Engineer: The target is a rhodanese-like domain-containing protein from Actinomycetota.

Target sequence: MTDWEHPADAATAAGYFSARLACETDCADVAVARADPDLGGRLVVIDARSADAYAAGHLPGAVRLPEPTVESLAAFGDDALLVTYCWGPHCNGATKLASRIAALGFGVREMLGGVWGWQQEGFELETQS

Starting binder sequence: MPYEDFDKLSYEELKELLREYDAFFIYLQKKGIEAWSSEEQKKFREYFHNYYLVEDRIDEMEQ

Structure prediction before any mutation:
Amino acid sequence: MTDWEHPADAATAAGYFSARLACETDCADVAVARADPDLGGRLVVIDARSADAYAAGHLPGAVRLPEPTVESLAAFGDDALLVTYCWGPHCNGATKLASRIAALGFGVREMLGGVWGWQQEGFELETQS
Amino acid sequence: MPYEDFDKLSYEELKELLREYDAFFIYLQKKGIEAWSSEEQKKFREYFHNYYLVEDRIDEMEQ
């Protein structure tokens, strides 16, 4: 149960929420970045879902990277802006993939909301065929 | 009620369960949210909640 009378101290909360802001993004921000002439070409949106889910519909331009390596990540270029996503808020596949990417030394953000959030914003998916 | 469920399942059974969840989500994605029945909405909420729990259990086994 939430202990409403005893939130975390301010320094702890500031650190935690600052880290979240640095590591997360949302569907609207990704859509804007995709359309941006300076950011769009740098954005690498990585679908953490299964191959079948990806084939059935994914964010425009998204790729799969089930086994990230230093070589495969470096191949995206030095200025790449890496973003992971999954189905939605309770799917931890995007978080796990982001953790692996970060452990290899690369910057990364997770897009909150996943495919469900993307569609709820009214944005379209693409298919491989 | 316990999660008889995830603690008693093998690694392969947990992986299969995630595939079942994905198949249902793909079905719902294609159908479109405005067309979901009330039963489908209820099952969606259950599967959505359980997805994270099953992933966590798999993570523990993959250490």

Analyst: Every structure and binding effect here is computed, not measured.

Engineer: Binder residues E34, in a loop, and S38, in helix 3, make no steady target contact. Would ordering E to F at position 34 and S to D at position 38 give me a better binder?

Analyst: No, a predicted equivalent, so the parent sequence stays. F34 meets target Q120, and binder Q29 gains contacts with target V115 and Q119, without net benefit.

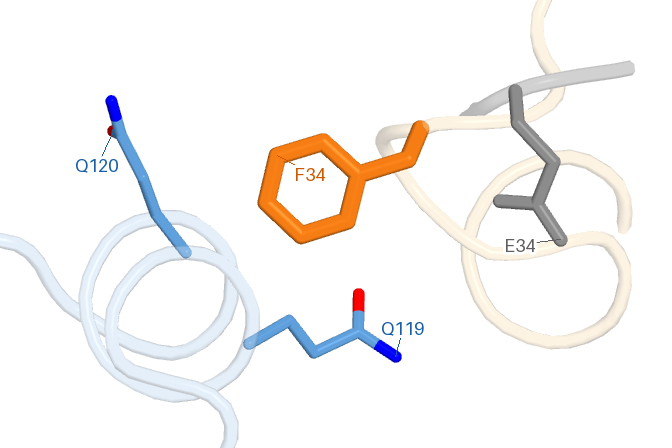
E to F at position 34 near target Q119 and Q120, with the old side chain gray, the new orange and target residues blue. The close-ups each come from a single predicted structure, whose polar contacts are dashed; some don't hold up in repeat predictions, and the text doesn't count them.

Engineer: Binder I26, in helix 2, rests against target D52, A53, A56 and W87, and F48, in helix 3, against target G88, P89, H90 and W116. Are I to Q at position 26 and F to Y at position 48 likely to strengthen binding?

Analyst: No, they are predicted to weaken it. No reliable pose emerges, but burying new polar groups may be costly.

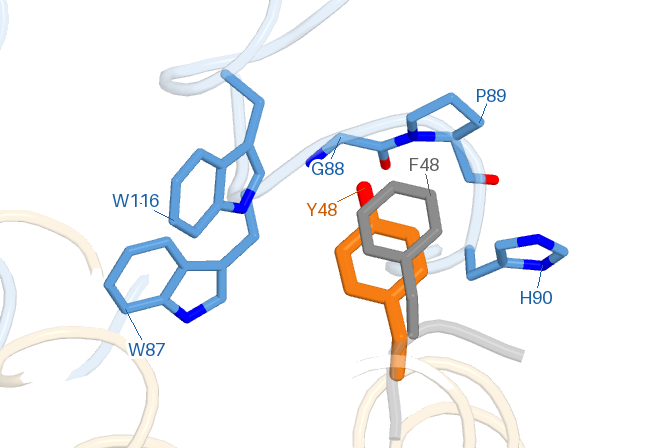
F to Y at position 48 near target W87, P89, H90 and W116.

Engineer: Binder L14, in helix 2, and loop residue I33 lack steady target contacts. Do L to A at position 14 and I to V at position 33 strengthen binding?

Analyst: No, predicted binding stays about the same. The pose is uncertain, though trimming outside the interface plausibly matters little.

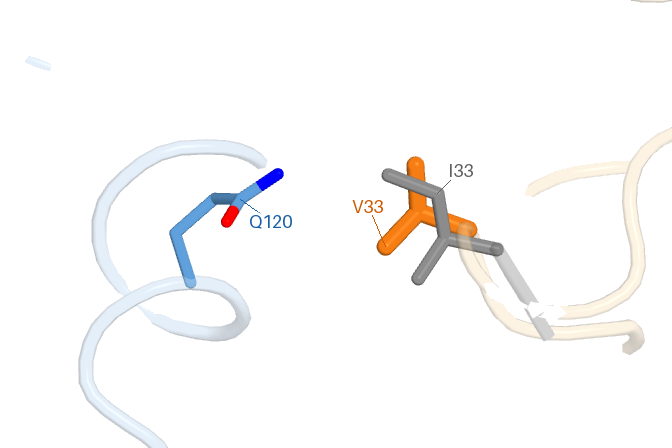
I to V at position 33 near target Q120.

Engineer: Binder Q29, in helix 2, hydrogen-bonds to target A56's backbone and touches W116 and L125. Should I prioritize Q to A at position 29 with I to V at position 33?

Analyst: No, predicted binding falls, with no dependable pose. The valine also appears in the preceding neutral design, so I suspect the loss of glutamine's reach and hydrogen bond.

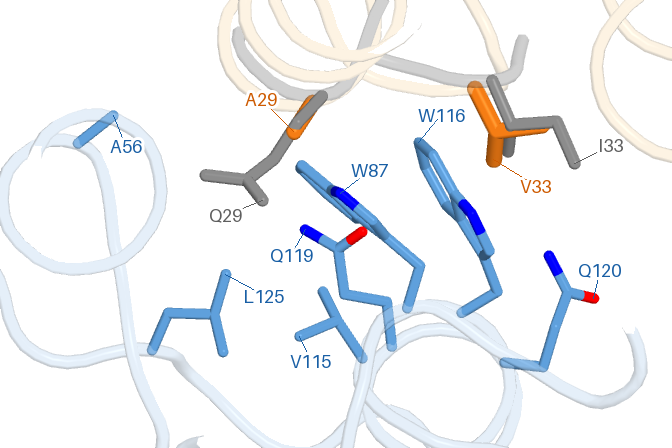
Q to A at position 29 and I to V at position 33 near target A56, W116 and Q120.

Engineer: Binder F48 lies against target G88, P89, H90 and W116, while its neighbor H49 has no steady contact. Would F to S at position 48 and H to W at position 49 give me a better binder?

Analyst: Yes, a far better one by prediction, and this becomes the parent sequence. S48 touches only target H90, and W49 has no steady partner. Binder Q29 gains target W87, V115 and Q119, while binder D56 loses its hydrogen bond to target N92. Removing bulk may let the binder settle better, but neither mutation is isolated.

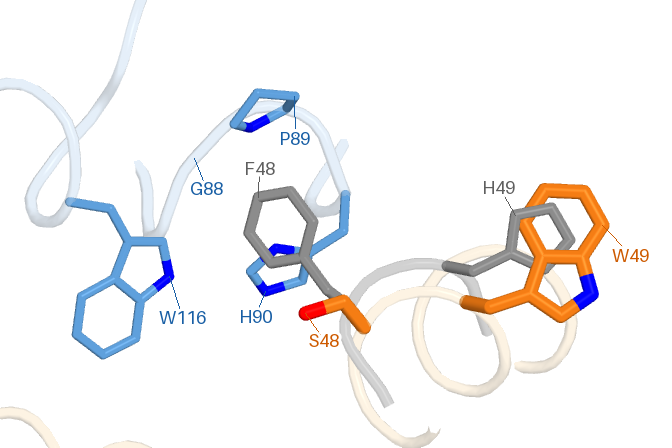
F to S at position 48 and H to W at position 49 near target G88, P89, H90 and W116.

Engineer: Binder D22, in helix 2, hydrogen-bonds to target S50 and W87, and binder S48 touches target H90. Are D to Y at position 22 and S to Q at position 48 likely to help?

Analyst: No, predicted binding is far weaker. The pose is unresolved, but tyrosine may be too large for aspartate's polar site.

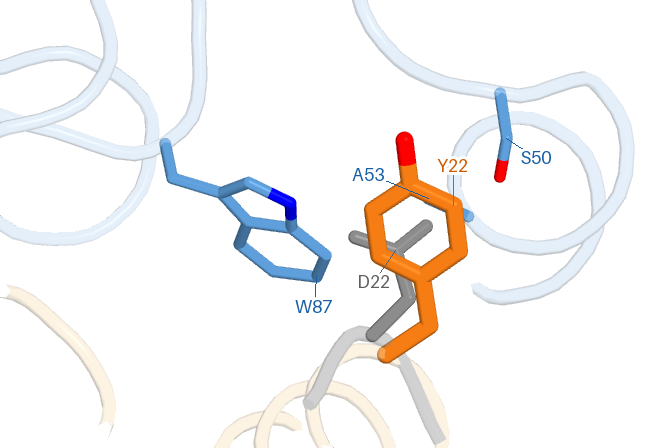
D to Y at position 22 near target S50, A53 and W87.

Engineer: Binder F25, in helix 2, contacts target W87 and W116. Binder D59, in helix 3, hydrogen-bonds to target N92 and forms a salt bridge with K96. Do F to N at position 25 and D to E at position 59 strengthen binding?

Analyst: No, modelled binding gets much weaker, without a trustworthy pose. A small amide probably cannot replace a ring against the tryptophans.

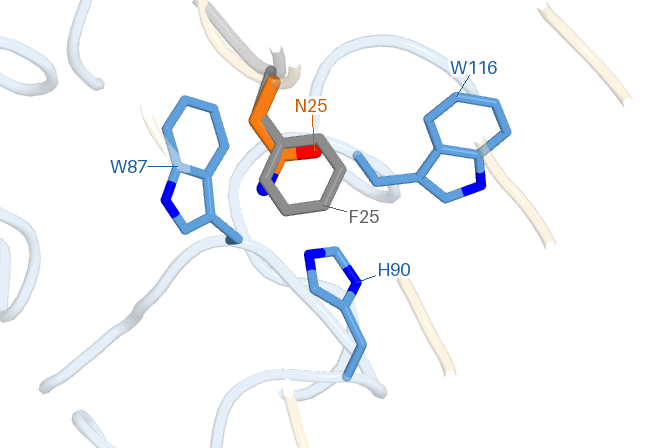
F to N at position 25 near target W87, H90 and W116.

Engineer: Binder Q29 now hydrogen-bonds with target R49, A56 and Q119 and touches G57, W87, V115, W116 and L125. Should I prioritize Q to I at position 29, with S to H at position 48 beside target H90?

Analyst: No, expected binding falls sharply. The pose is unclear, but isoleucine forms no side-chain hydrogen bonds, and histidine may crowd the target loop.

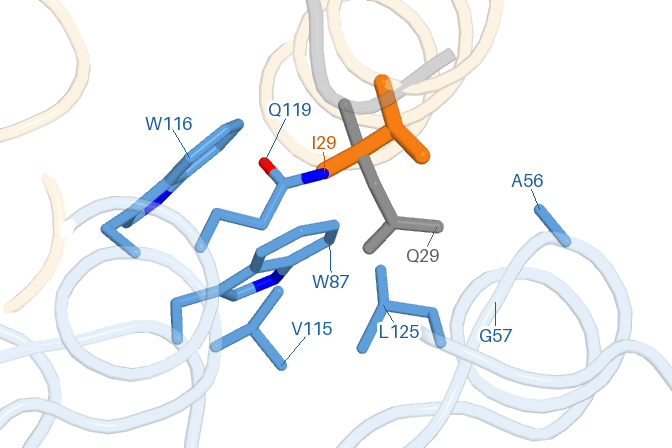
Q to I at position 29 near target A56, G57, W87 and W116.

Engineer: Binder F25 meets target W87 and W116, and binder I33 now touches target Q120. Would F to W at position 25 and I to K at position 33 give me a better binder?

Analyst: No, a far worse one in the predictions. W25 keeps both tryptophan contacts, but K33 only grazes target Q120. Binder I26 loses target A56, and binder Q29 loses target V115 and Q119. The larger ring may push helix 2 outward.

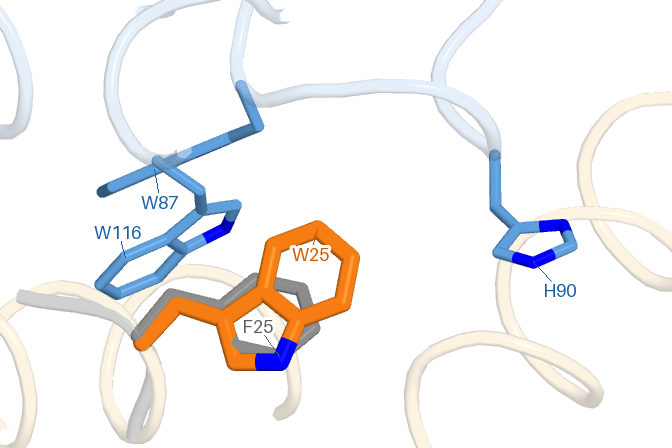
F to W at position 25 near target W87, H90 and W116.

Engineer: Binder I26 sits against target D52, A53, A56 and W87. Is I to L at position 26, with S to E at position 48 beside target H90, likely to strengthen binding?

Analyst: No, it is predicted to weaken greatly, with no reliable pose. Leucine's different branching or glutamate's length could spoil the fit.

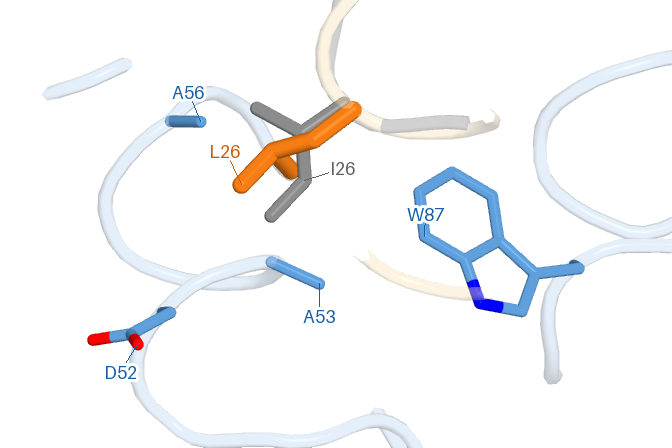
I to L at position 26 near target D52, A53, A56 and W87.

Engineer: Binder L28, in helix 2, grazes target W116. Binder E55, in helix 3, touches target C91 and hydrogen-bonds to N92's backbone. Do L to Y at position 28 and E to F at position 55 strengthen binding?

Analyst: No, computed binding gets far weaker. Placement is uncertain, but phenylalanine cannot keep that hydrogen bond, which may contribute.

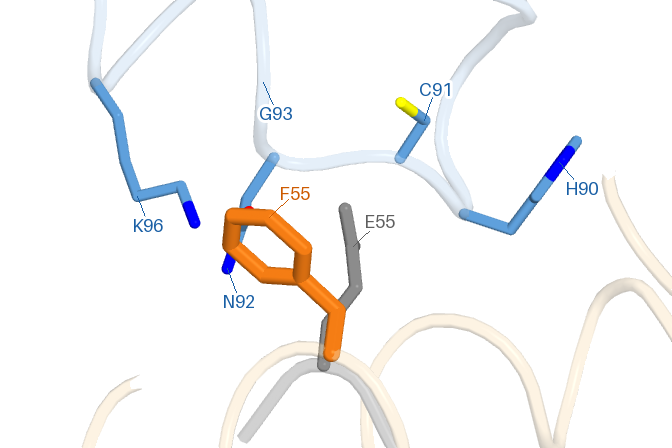
E to F at position 55, overlaid on the parent's pose, near target C91, N92 and K96.

Engineer: Binder S48 touches target H90, and binder D59 engages target N92 and K96. Should I prioritize S to D at position 48 and D to E at position 59?

Analyst: No particular reason to: predicted binding is about unchanged, and the parent sequence stays. D48 hydrogen-bonds to target H90, and E59 keeps the salt bridge to target K96. A short side chain and a conserved charge, respectively, seem sufficient.

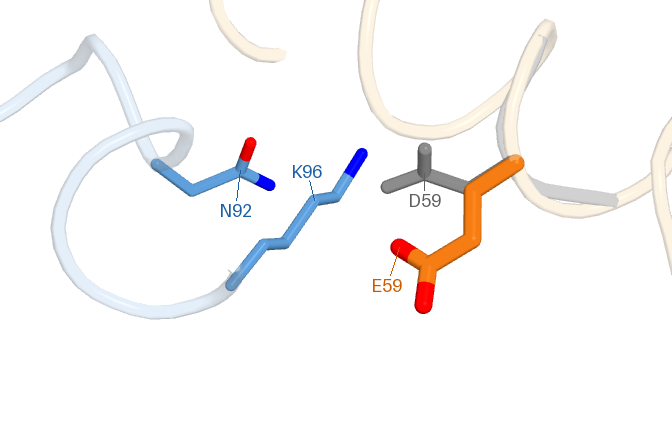
D to E at position 59 near target N92 and K96.

Engineer: Binder F25 contacts target W87 and W116, and binder E55 target C91 and N92. Would F to H at position 25 and E to F at position 55 give me a better binder?

Analyst: No, a much worse one is predicted, with no settled pose. Both reduced hydrophobic packing and a lost hydrogen bond could matter.

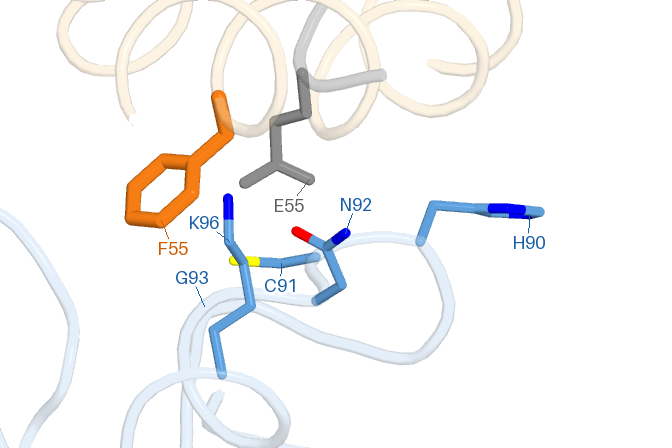
E to F at position 55 near target H90, C91 and N92.

Engineer: Binder D22 hydrogen-bonds to target S50 and W87, and binder D59 pairs with target K96. Are D to N at position 22 and D to E at position 59 likely to strengthen binding?

Analyst: No, predicted binding drops steeply, and the pose is unreliable. Since E59 is tolerated alongside binder D48, position 22 probably needs its carboxylate to accept those hydrogen bonds.

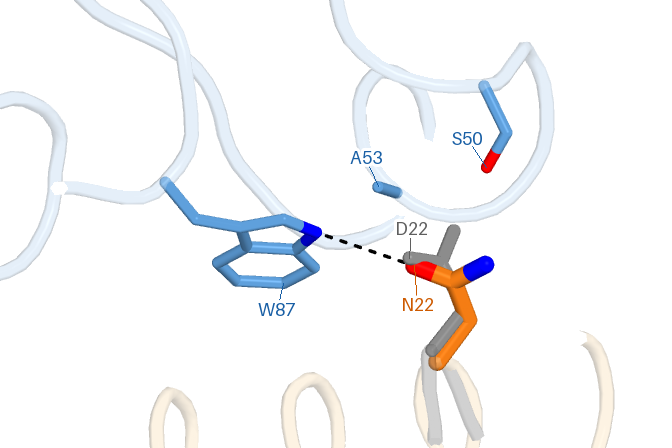
D to N at position 22 near target S50, A53 and W87.

Engineer: Binder D7, in helix 1, has no steady contact, and D56, in helix 3, brushes target N92. Do D to Q at position 7 and D to N at position 56 strengthen binding?

Analyst: Yes, predicted binding strengthens, and this becomes the parent sequence. The contacts are unchanged and don't explain it. Shedding negative charge might suit this acidic target.

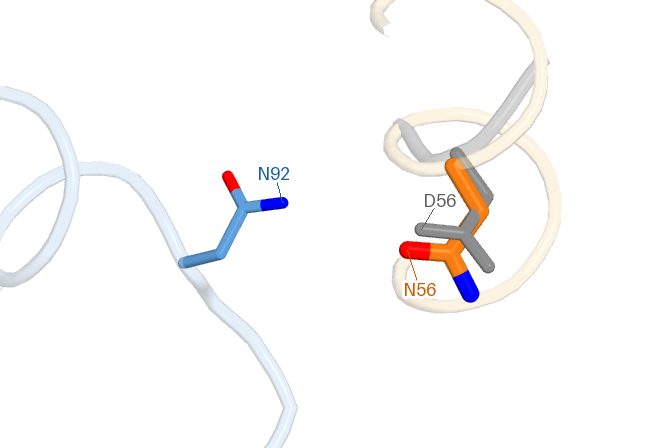
D to N at position 56 near target N92.

Engineer: Binder F25 touches target W87, H90 and W116, and binder F44, in helix 3, also meets W116. Should I prioritize F to Y at positions 25 and 44?

Analyst: No, expected binding falls heavily. Both tyrosines keep the tryptophan contacts, though Y25 loses target H90. Burying hydroxyls in this aromatic patch may be unfavorable.

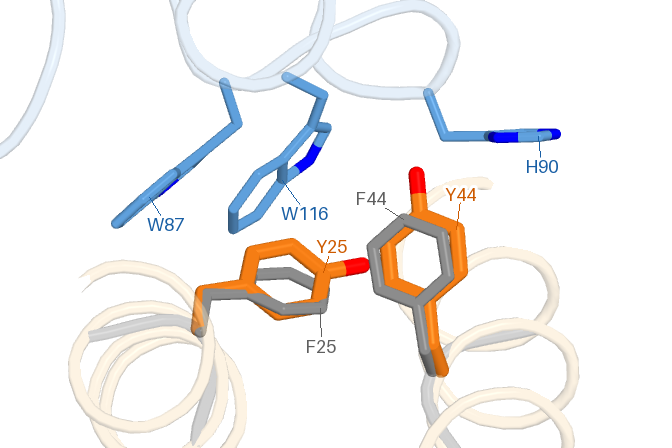
F to Y at positions 25 and 44 near target W87, H90 and W116.

Engineer: Binder I33 touches target Q120, while binder E34 has no steady partner. Would I to V at position 33 and E to F at position 34 give me a better binder?

Analyst: Yes, a better one is predicted, and both mutations join the parent sequence. V33 meets target W116, Q119 and Q120, F34 rests on Q120, and binder Q29 gains a hydrogen bond to target G57's backbone. The loop probably fits more closely. Each mutation appears earlier in designs without gains, so the benefit may depend on their pairing or the background.

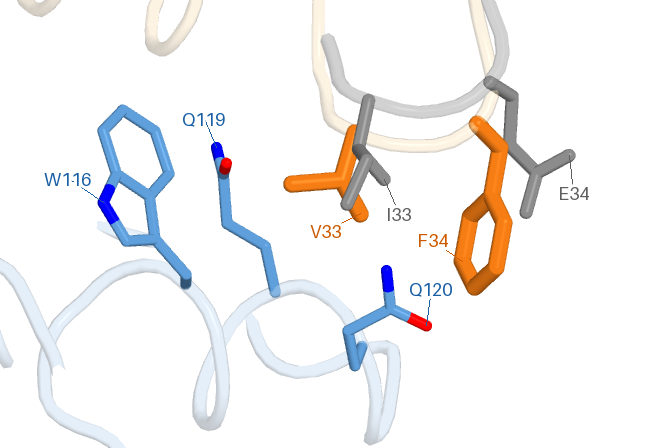
I to V at position 33 and E to F at position 34 near target W116, Q119 and Q120.

Engineer: Which design is best overall?

Analyst: The one carrying Q7, V33, F34, S48, W49 and N56, predicted to bind far better than the start, with a confidently modelled interface: MPYEDFQKLSYEELKELLREYDAFFIYLQKKGVFAWSSEEQKKFREYSWNYYLVENRIDEMEQ

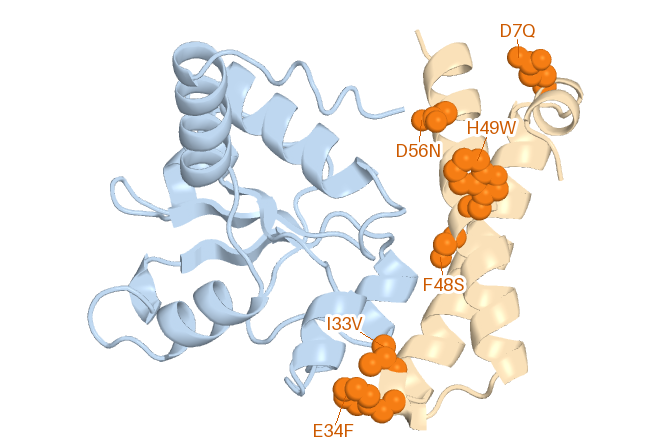
The final complex, with the target pale blue, the binder pale orange and side chains that differ from the start as orange spheres.

Engineer: What does this target want from a binder?

Analyst: Mutations come in pairs here, so individual preferences are inferred. On binder helix 2, the predictions favor aspartate at 22 for target S50 and W87, phenylalanine at 25 against target W87 and W116, isoleucine at 26 near target A53 and A56, and glutamine at 29 for its hydrogen-bond network. Hydrophobic binder residues V33, F34, W36 and F44 cover the patch around target W116 and Q120.

On helix 3, they favor a short polar residue at 48 beside target H90, the retained tyrosine at 51 against target W87, H90 and C91, glutamate at 55 for target N92's backbone, and an acid at 59 for target K96. They disfavor designs that neutralize position 22, make 25 larger or more polar, lengthen 48, or remove hydrogen-bonding groups from 29 or 55.